Substitutions in a minibinder against arsenate reductase

The target was arsenate reductase from Bacillaceae: MFRFYWYPNCSTCKNAKNWLDANDVSYEAIHIVENPPSPEILQEAADKSGLPLTKLFNTSGKVYREGGYKEKIKEADDAQLKSWLSENGMLIKRPLLIGEKSAAVGFKPEAYETVTASN

The starting minibinder was: SLLEYHVDEAAKTLDLIDKVAPKDPKVIDRGERIYAQAQEAKTADEALLRAEQLIDIYNRVIQ

Structure prediction before any mutation:
Amino acid sequence: MFRFYWYPNCSTCKNAKNWLDANDVSYEAIHIVENPPSPEILQEAADKSGLPLTKLFNTSGKVYREGGYKEKIKEADDAQLKSWLSENGMLIKRPLLIGEKSAAVGFKPEAYETVTASN
Amino acid sequence: SLLEYHVDEAAKTLDLIDKVAPKDPKVIDRGERIYAQAQEAKTADEALLRAEQLIDIYNRVIQ
Repeated sequence: MFRFYWYPNCSTCKNAKNWLDANDVSYEAIHIVENPPSPEILQEAADKSGLPLTKLFNTSGKVYREGGYKEKIKEADDAQLKSWLSENGMLIKRPLLIGEKSAAVGFKPEAYETVTASN
Repeated sequence: SLLEYHVDEAAKTLDLIDKVAPKDPKVIDRGERIYAQAQEAKTADEALLRAEQLIDIYNRVIQ
């Protein structure tokens, strides 16, 4: 069972969801803004994707650009990064797919093949 | 650098799009996706292409 954090008005998220459905992957769809991942889930996603927490930020997004996060990130510890991300799902790079052993941030079919095959 | 210049121009154009179409989720999604591609560009020509795509969106929105 996979957890799939997505935003319905995001075209990349729709493509990822279509890929999961077409490949008969069992997943729970979670609206990333209404139910953002907790700090613990964000740490799990970073650990399972091999990415630092700073790479979980949606740097092209309006909230990120207008909130000055490019500079704020430079002075933040991991707890602060997770707090910001969990408090506003629009800051989180989407979609986010979390499996038992690995995770994918954003959508690439090759990464989804790897994550969904590794049970 | 020329690559950085085009990425900066893409960001400025997206800011303009956000100001003129602040409540259109499809325009916002498309603009942010194209700007993400500009941020990931490896050549100045690629970054310029993305900046031009954003200008096209802006021009359509203000018509």

All structures and effects on binding were computed by a predictive model, not measured.

The first candidate was Gln39Met, in binder helix 2, where the glutamine hydrogen-bonded to target Thr59 and lay against Ser60. It was predicted to weaken binding, and the starting design remained the parent. The variant could not be placed reliably, but methionine probably lacked the polar group that Thr59 called for.

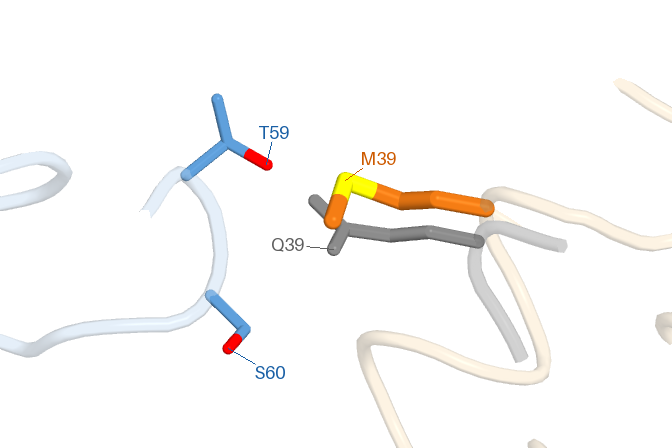
Gln39Met beside target Thr59 and Ser60, with the old side chain gray, the new one orange and target residues blue. Here and below, any dashes link polar atoms that lie close in one sampled model; the discussion ignores those that don't recur across predictions.

Glu9Ile replaced a helix 1 residue that had no consistent contact with the target. The result was a large predicted gain, and this candidate became the parent. Isoleucine made no lasting contact either, so the interface contacts did not explain the gain.

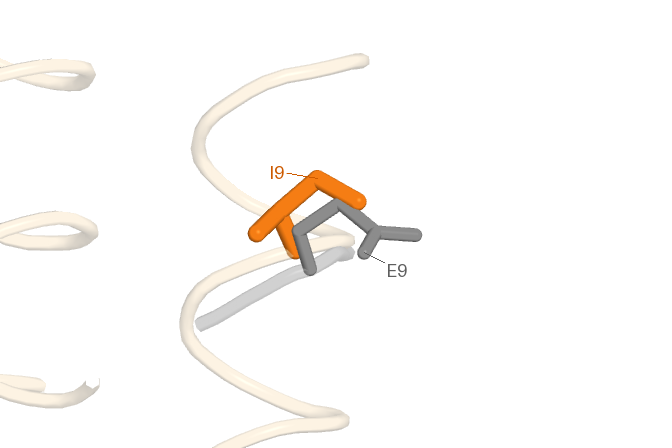
Glu9Ile, with no target residue near enough to be drawn.

Asp29Leu changed a helix 2 aspartate that sat against target Cys10 and Ser11, hydrogen-bonding to the serine's backbone and side chain. It came out far behind in the prediction. Leucine lay against target Tyr7 and Asn9 instead. Binder Glu40 gained a salt bridge to target Lys93, while binder Pro25 and Glu32 lost contact with target Asn9 and Arg65, respectively. Nonpolar packing apparently could not replace the bonds to Ser11.

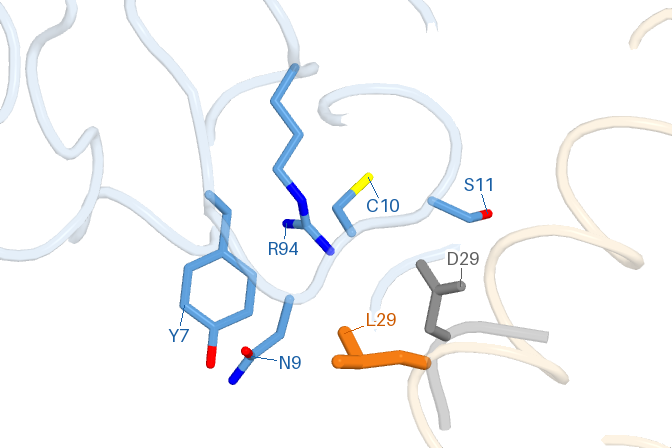
Asp29Leu with target Tyr7, Asn9, Cys10, Ser11 and Arg94.

Asp29Glu lengthened the same Ser11-bonded side chain by one methylene. This was predicted to destabilize the complex greatly. Glutamate kept the hydrogen bonds but no longer packed against target Ser11, and binder Pado-free Pro25 left target Asn9. Charge alone seemed insufficient, with length mattering too.

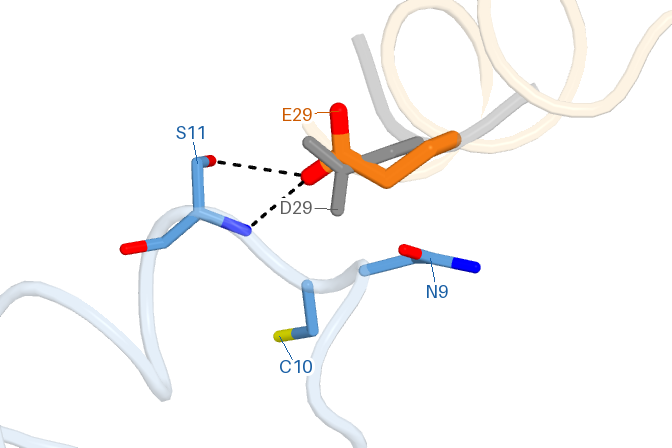
Asp29Glu with target Asn9, Cys10 and Ser11.

Ala11Glu added an acid to helix 1, where the alanine had no regular partner on the target. It was predicted to be helpful and was carried forward. The glutamate only grazed target Arg65, but extra negative charge near that arginine may have been favorable even without a salt bridge.

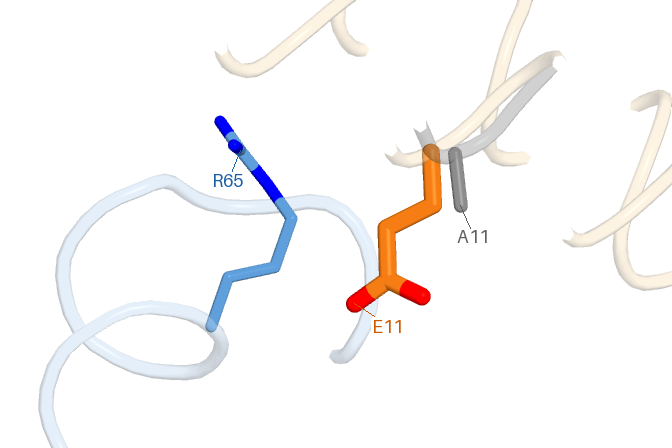
Ala11Glu with target Arg65.

Asp29Phe/Glu32Met/Tyr35Asp altered three helix 2 residues. Asp29 bonded to target Ser11, and Tyr35 rested on target Ser60 and Arg65. Glu32 hydrogen-bonded to target Ser60 and Lys62, touched Gly61, and formed salt bridges with Arg65 and Arg94. The combination brought a large predicted loss, with no dependable binding arrangement. Removing two well-connected carboxylates was a likely cause, though no single substitution could be blamed.

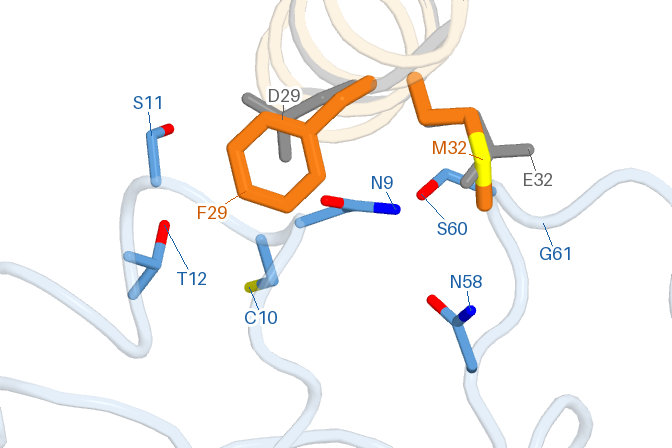
Glu32Met and Asp29Phe laid onto the parent's pose, with target Asn9 to Thr12, Asn58, Ser60 and Gly61.

Gln39His replaced the glutamine that, in this parent, hydrogen-bonded to the backbone and side chain of target Thr59 and touched Ser60. It was predicted to be very harmful, and the binder's position became uncertain. Histidine can form hydrogen bonds, so this result and the methionine one suggested that the site needed the particular reach and geometry of glutamine's amide.

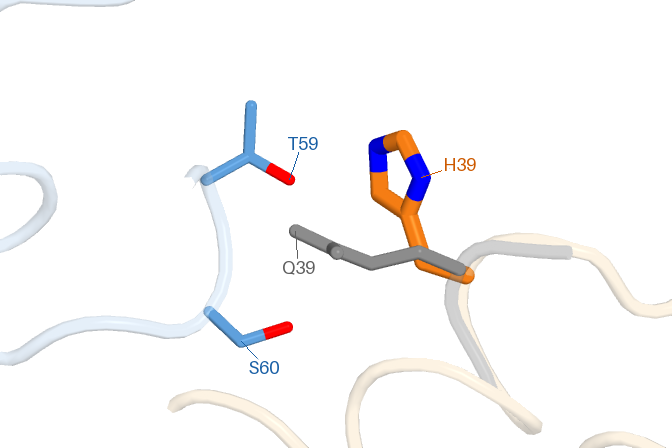
Gln39His with target Thr59 and Ser60.

Arg33Asn/Tyr35Leu/Asp56Glu spanned two helices. In helix 2, Arg33 hydrogen-bonded to target Ser11 and Tyr35 lay on target Ser60 and Arg65, while Asp56 in helix 3 had no persistent target contact. The candidate came out ahead in the prediction and became the parent. Asn33 kept the bond to Ser11, Leu35 touched only Ser60, and Glu56 stayed out of the interface. Binder Glu40 gained a salt bridge to target Lys93, binder Glu32 settled against Ser60 but lost Arg65, and binder Pro25 left target Asn9. Smaller side chains may have let helix 2 seat better, but the three contributions could not be separated.

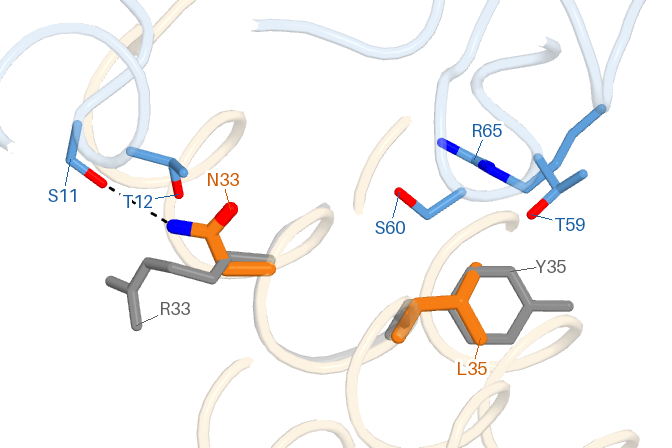
Tyr35Leu and Arg33Asn with target Ser11, Thr12, Thr59, Ser60 and Arg65.

Glu32Asp shortened the acid that ran along target Ser60 and Gly61 and reached the Lys62 backbone and Arg94. It was predicted to weaken binding sharply. Aspartate kept the backbone hydrogen bond to Ser60 and paired with target Arg65, but lost the other contacts, probably because it was too short to span the site.

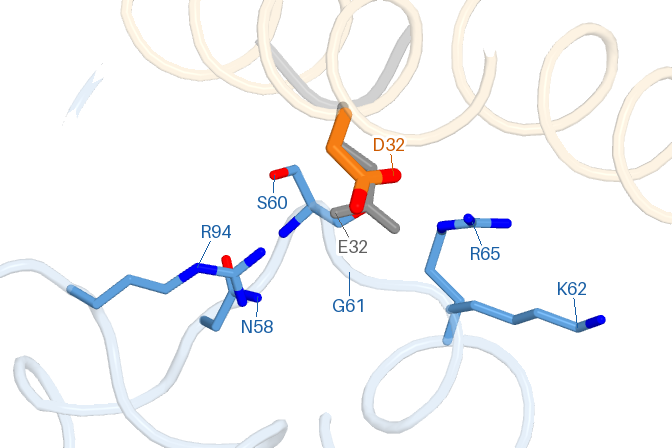
Glu32Asp with target Asn58, Ser60, Gly61, Lys62, Arg65 and Arg94.

Next came Asp18Tyr/Asn33Thr/Leu35Gln. Binder Asp18, in helix 1, formed a salt bridge with target Arg65, touched Lys62 and sat near the like-charged Glu66, while binder Asn33 and Leu35 met target Ser11 and Ser60, respectively. The predicted loss was large, and no convincing placement emerged. Losing the salt bridge may have contributed, although either of the other substitutions could have mattered as much.

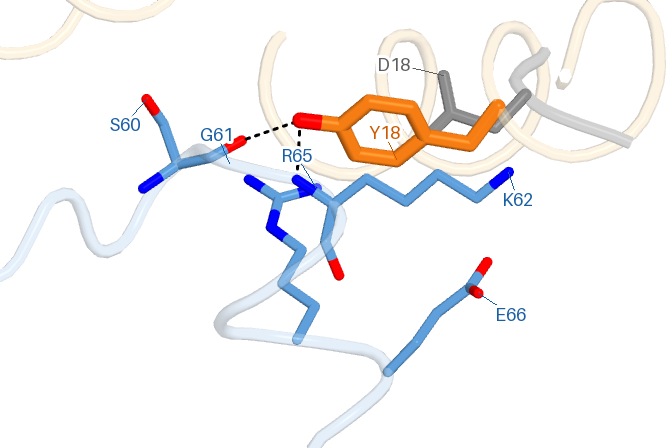
Asp18Tyr with target Ser60, Gly61, Lys62, Arg65 and Glu66.

Asp29Glu was tried again on the current parent, whose aspartate still held target Cys10 and Ser11. It was predicted to be harmful. Glutamate kept the Ser11 hydrogen bonds but left Cys10, binder Asn33 lost its own bond to Ser11, and binder Glu32 traded target Arg94 for Arg65. In both backgrounds, the extra length appeared to disturb neighboring contacts.

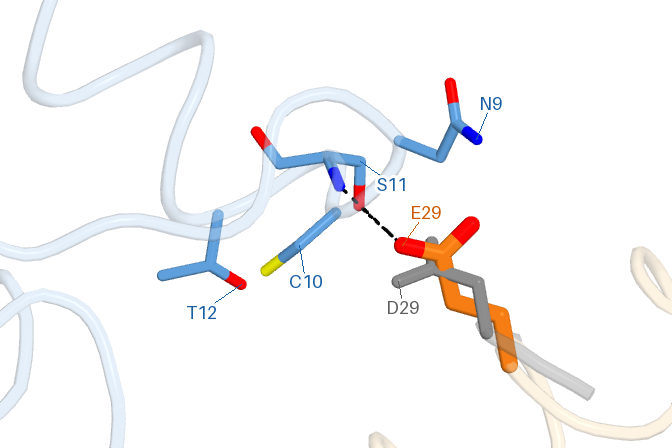
Asp29Glu with target Asn9, Cys10, Ser11 and Thr12.

Leu14Lys replaced a helix 1 leucine that leaned on target Arg65. The candidate fell far behind in the prediction. Lysine still touched the arginine but set a positive charge beside it, and repulsion was the likely problem. Contacts also shifted along helix 2: binder Leu35 reached Arg65 and binder Gln39 bonded to the target Ser60 backbone, while binder Asp29 lost its packing on target Ser11 and binder Glu32 its bond to target Lys62.

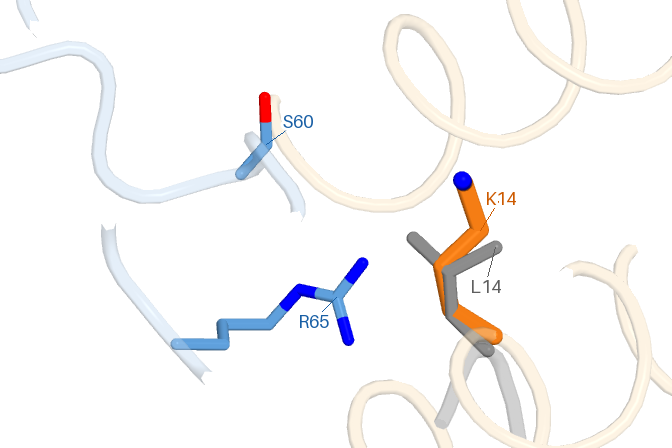
Leu14Lys with target Ser60 and Arg65.

Asp15Asn neutralized a helix 1 acid that formed a salt bridge with target Arg65. It was predicted to be harmless but offered no gain, so the parent stayed. Asparagine hydrogen-bonded to Arg65, and binder Glu32 picked up a salt bridge to the same arginine, which together may have compensated.

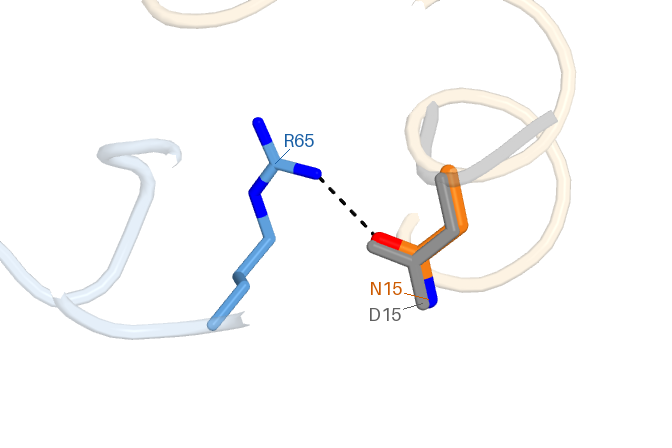
Asp15Asn with target Arg65.

Asp29Asn/Ala36Asp/Gln39Thr changed the helix 2 residues bonded to target Ser11 and Thr59, along with an alanine that just brushed target Ser60. It was predicted to destabilize the complex severely, and the binder had no well-defined position. Altering both polar anchors was a plausible cause, though the new acid at position 36 might also have fitted poorly.

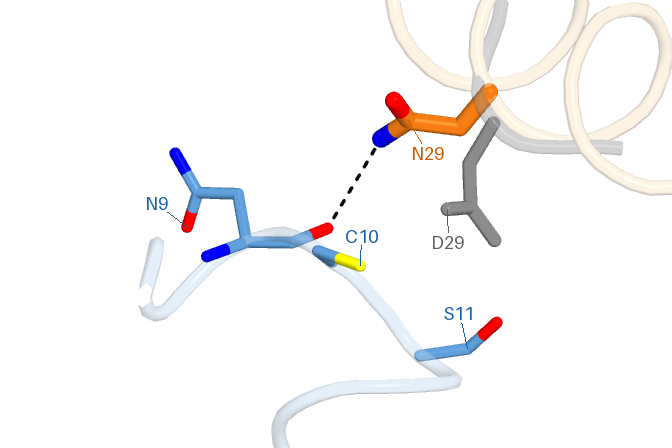
Asp29Asn with target Asn9, Cys10 and Ser11.

Asp29Tyr put an aromatic ring in place of the carboxylate at target Cys10 and Ser11. A large predicted loss followed. Tyrosine hydrogen-bonded to target Tyr7 instead, binder Asn33 lost Ser11, and binder Glu32 lost target Arg94. Like leucine, it found another partner, but it was presumably too bulky to fill the aspartate's role.

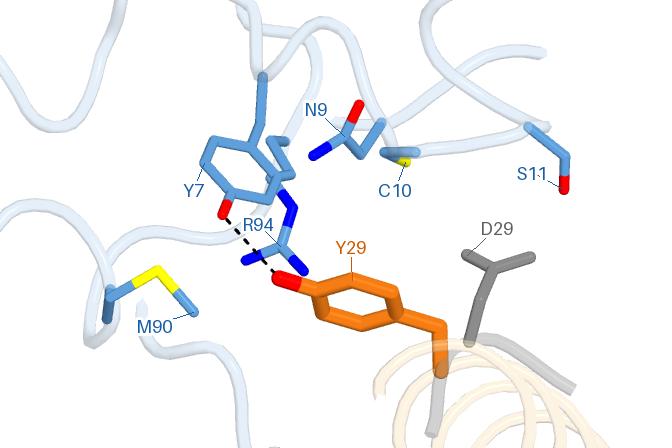
Asp29Tyr with target Tyr7, Asn9, Cys10, Ser11, Met90 and Arg94.

Glu32Gln swapped the carboxylate that engaged target Arg94 and the Lys62 backbone for an amide of similar size. It was predicted to weaken binding. Glutamine preserved the contacts with target Ser60 and Gly61, but neither the salt bridge nor the bond to Lys62. Taken with Glu32Asp, this suggested that both charge and length counted.

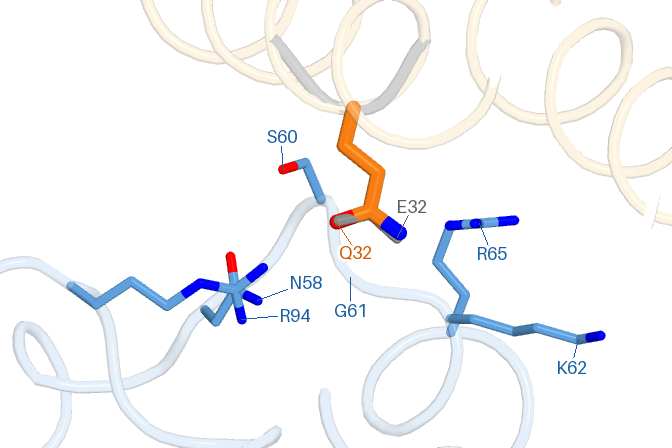
Glu32Gln with target Asn58, Ser60, Gly61, Lys62, Arg65 and Arg94.

The best design carried Glu9Ile/Ala11Glu/Arg33Asn/Tyr35Leu/Asp56Glu and came out far ahead of the start in the prediction: SLLEYHVDIAEKTLDLIDKVAPKDPKVIDRGENILAQAQEAKTADEALLRAEQLIEIYNRVIQ

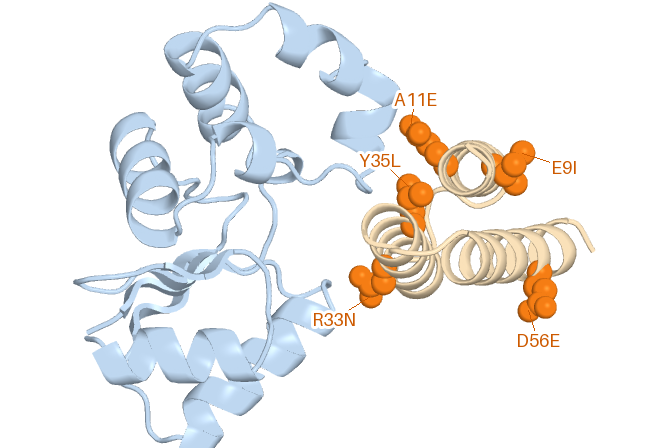
The final complex, with the target pale blue, the binder pale orange and side chains that differ from the start as orange spheres.

Against this target, the predictions favored three polar anchors on binder helix 2: a short acid at position 29 for target Cys10 and Ser11, a longer acid at 32 for target Ser60 to Lys62 and Arg94, and glutamine at 39 for target Thr59. Binder Asn33, Leu35 and Glu40 added contacts with target Ser11, Ser60 and Lys93, respectively, though none was tested alone. On helix 1, the predictions favored surrounding target Arg65 with leucine at 14 and acids at 11, 15 and 18, with asparagine equally acceptable at 15. They also preferred isoleucine to glutamate at 9, for reasons the contacts did not reveal. They disfavored a positive charge beside Arg65, longer or nonpolar side chains at 29, a shorter or neutral one at 32, and methionine or histidine at 39.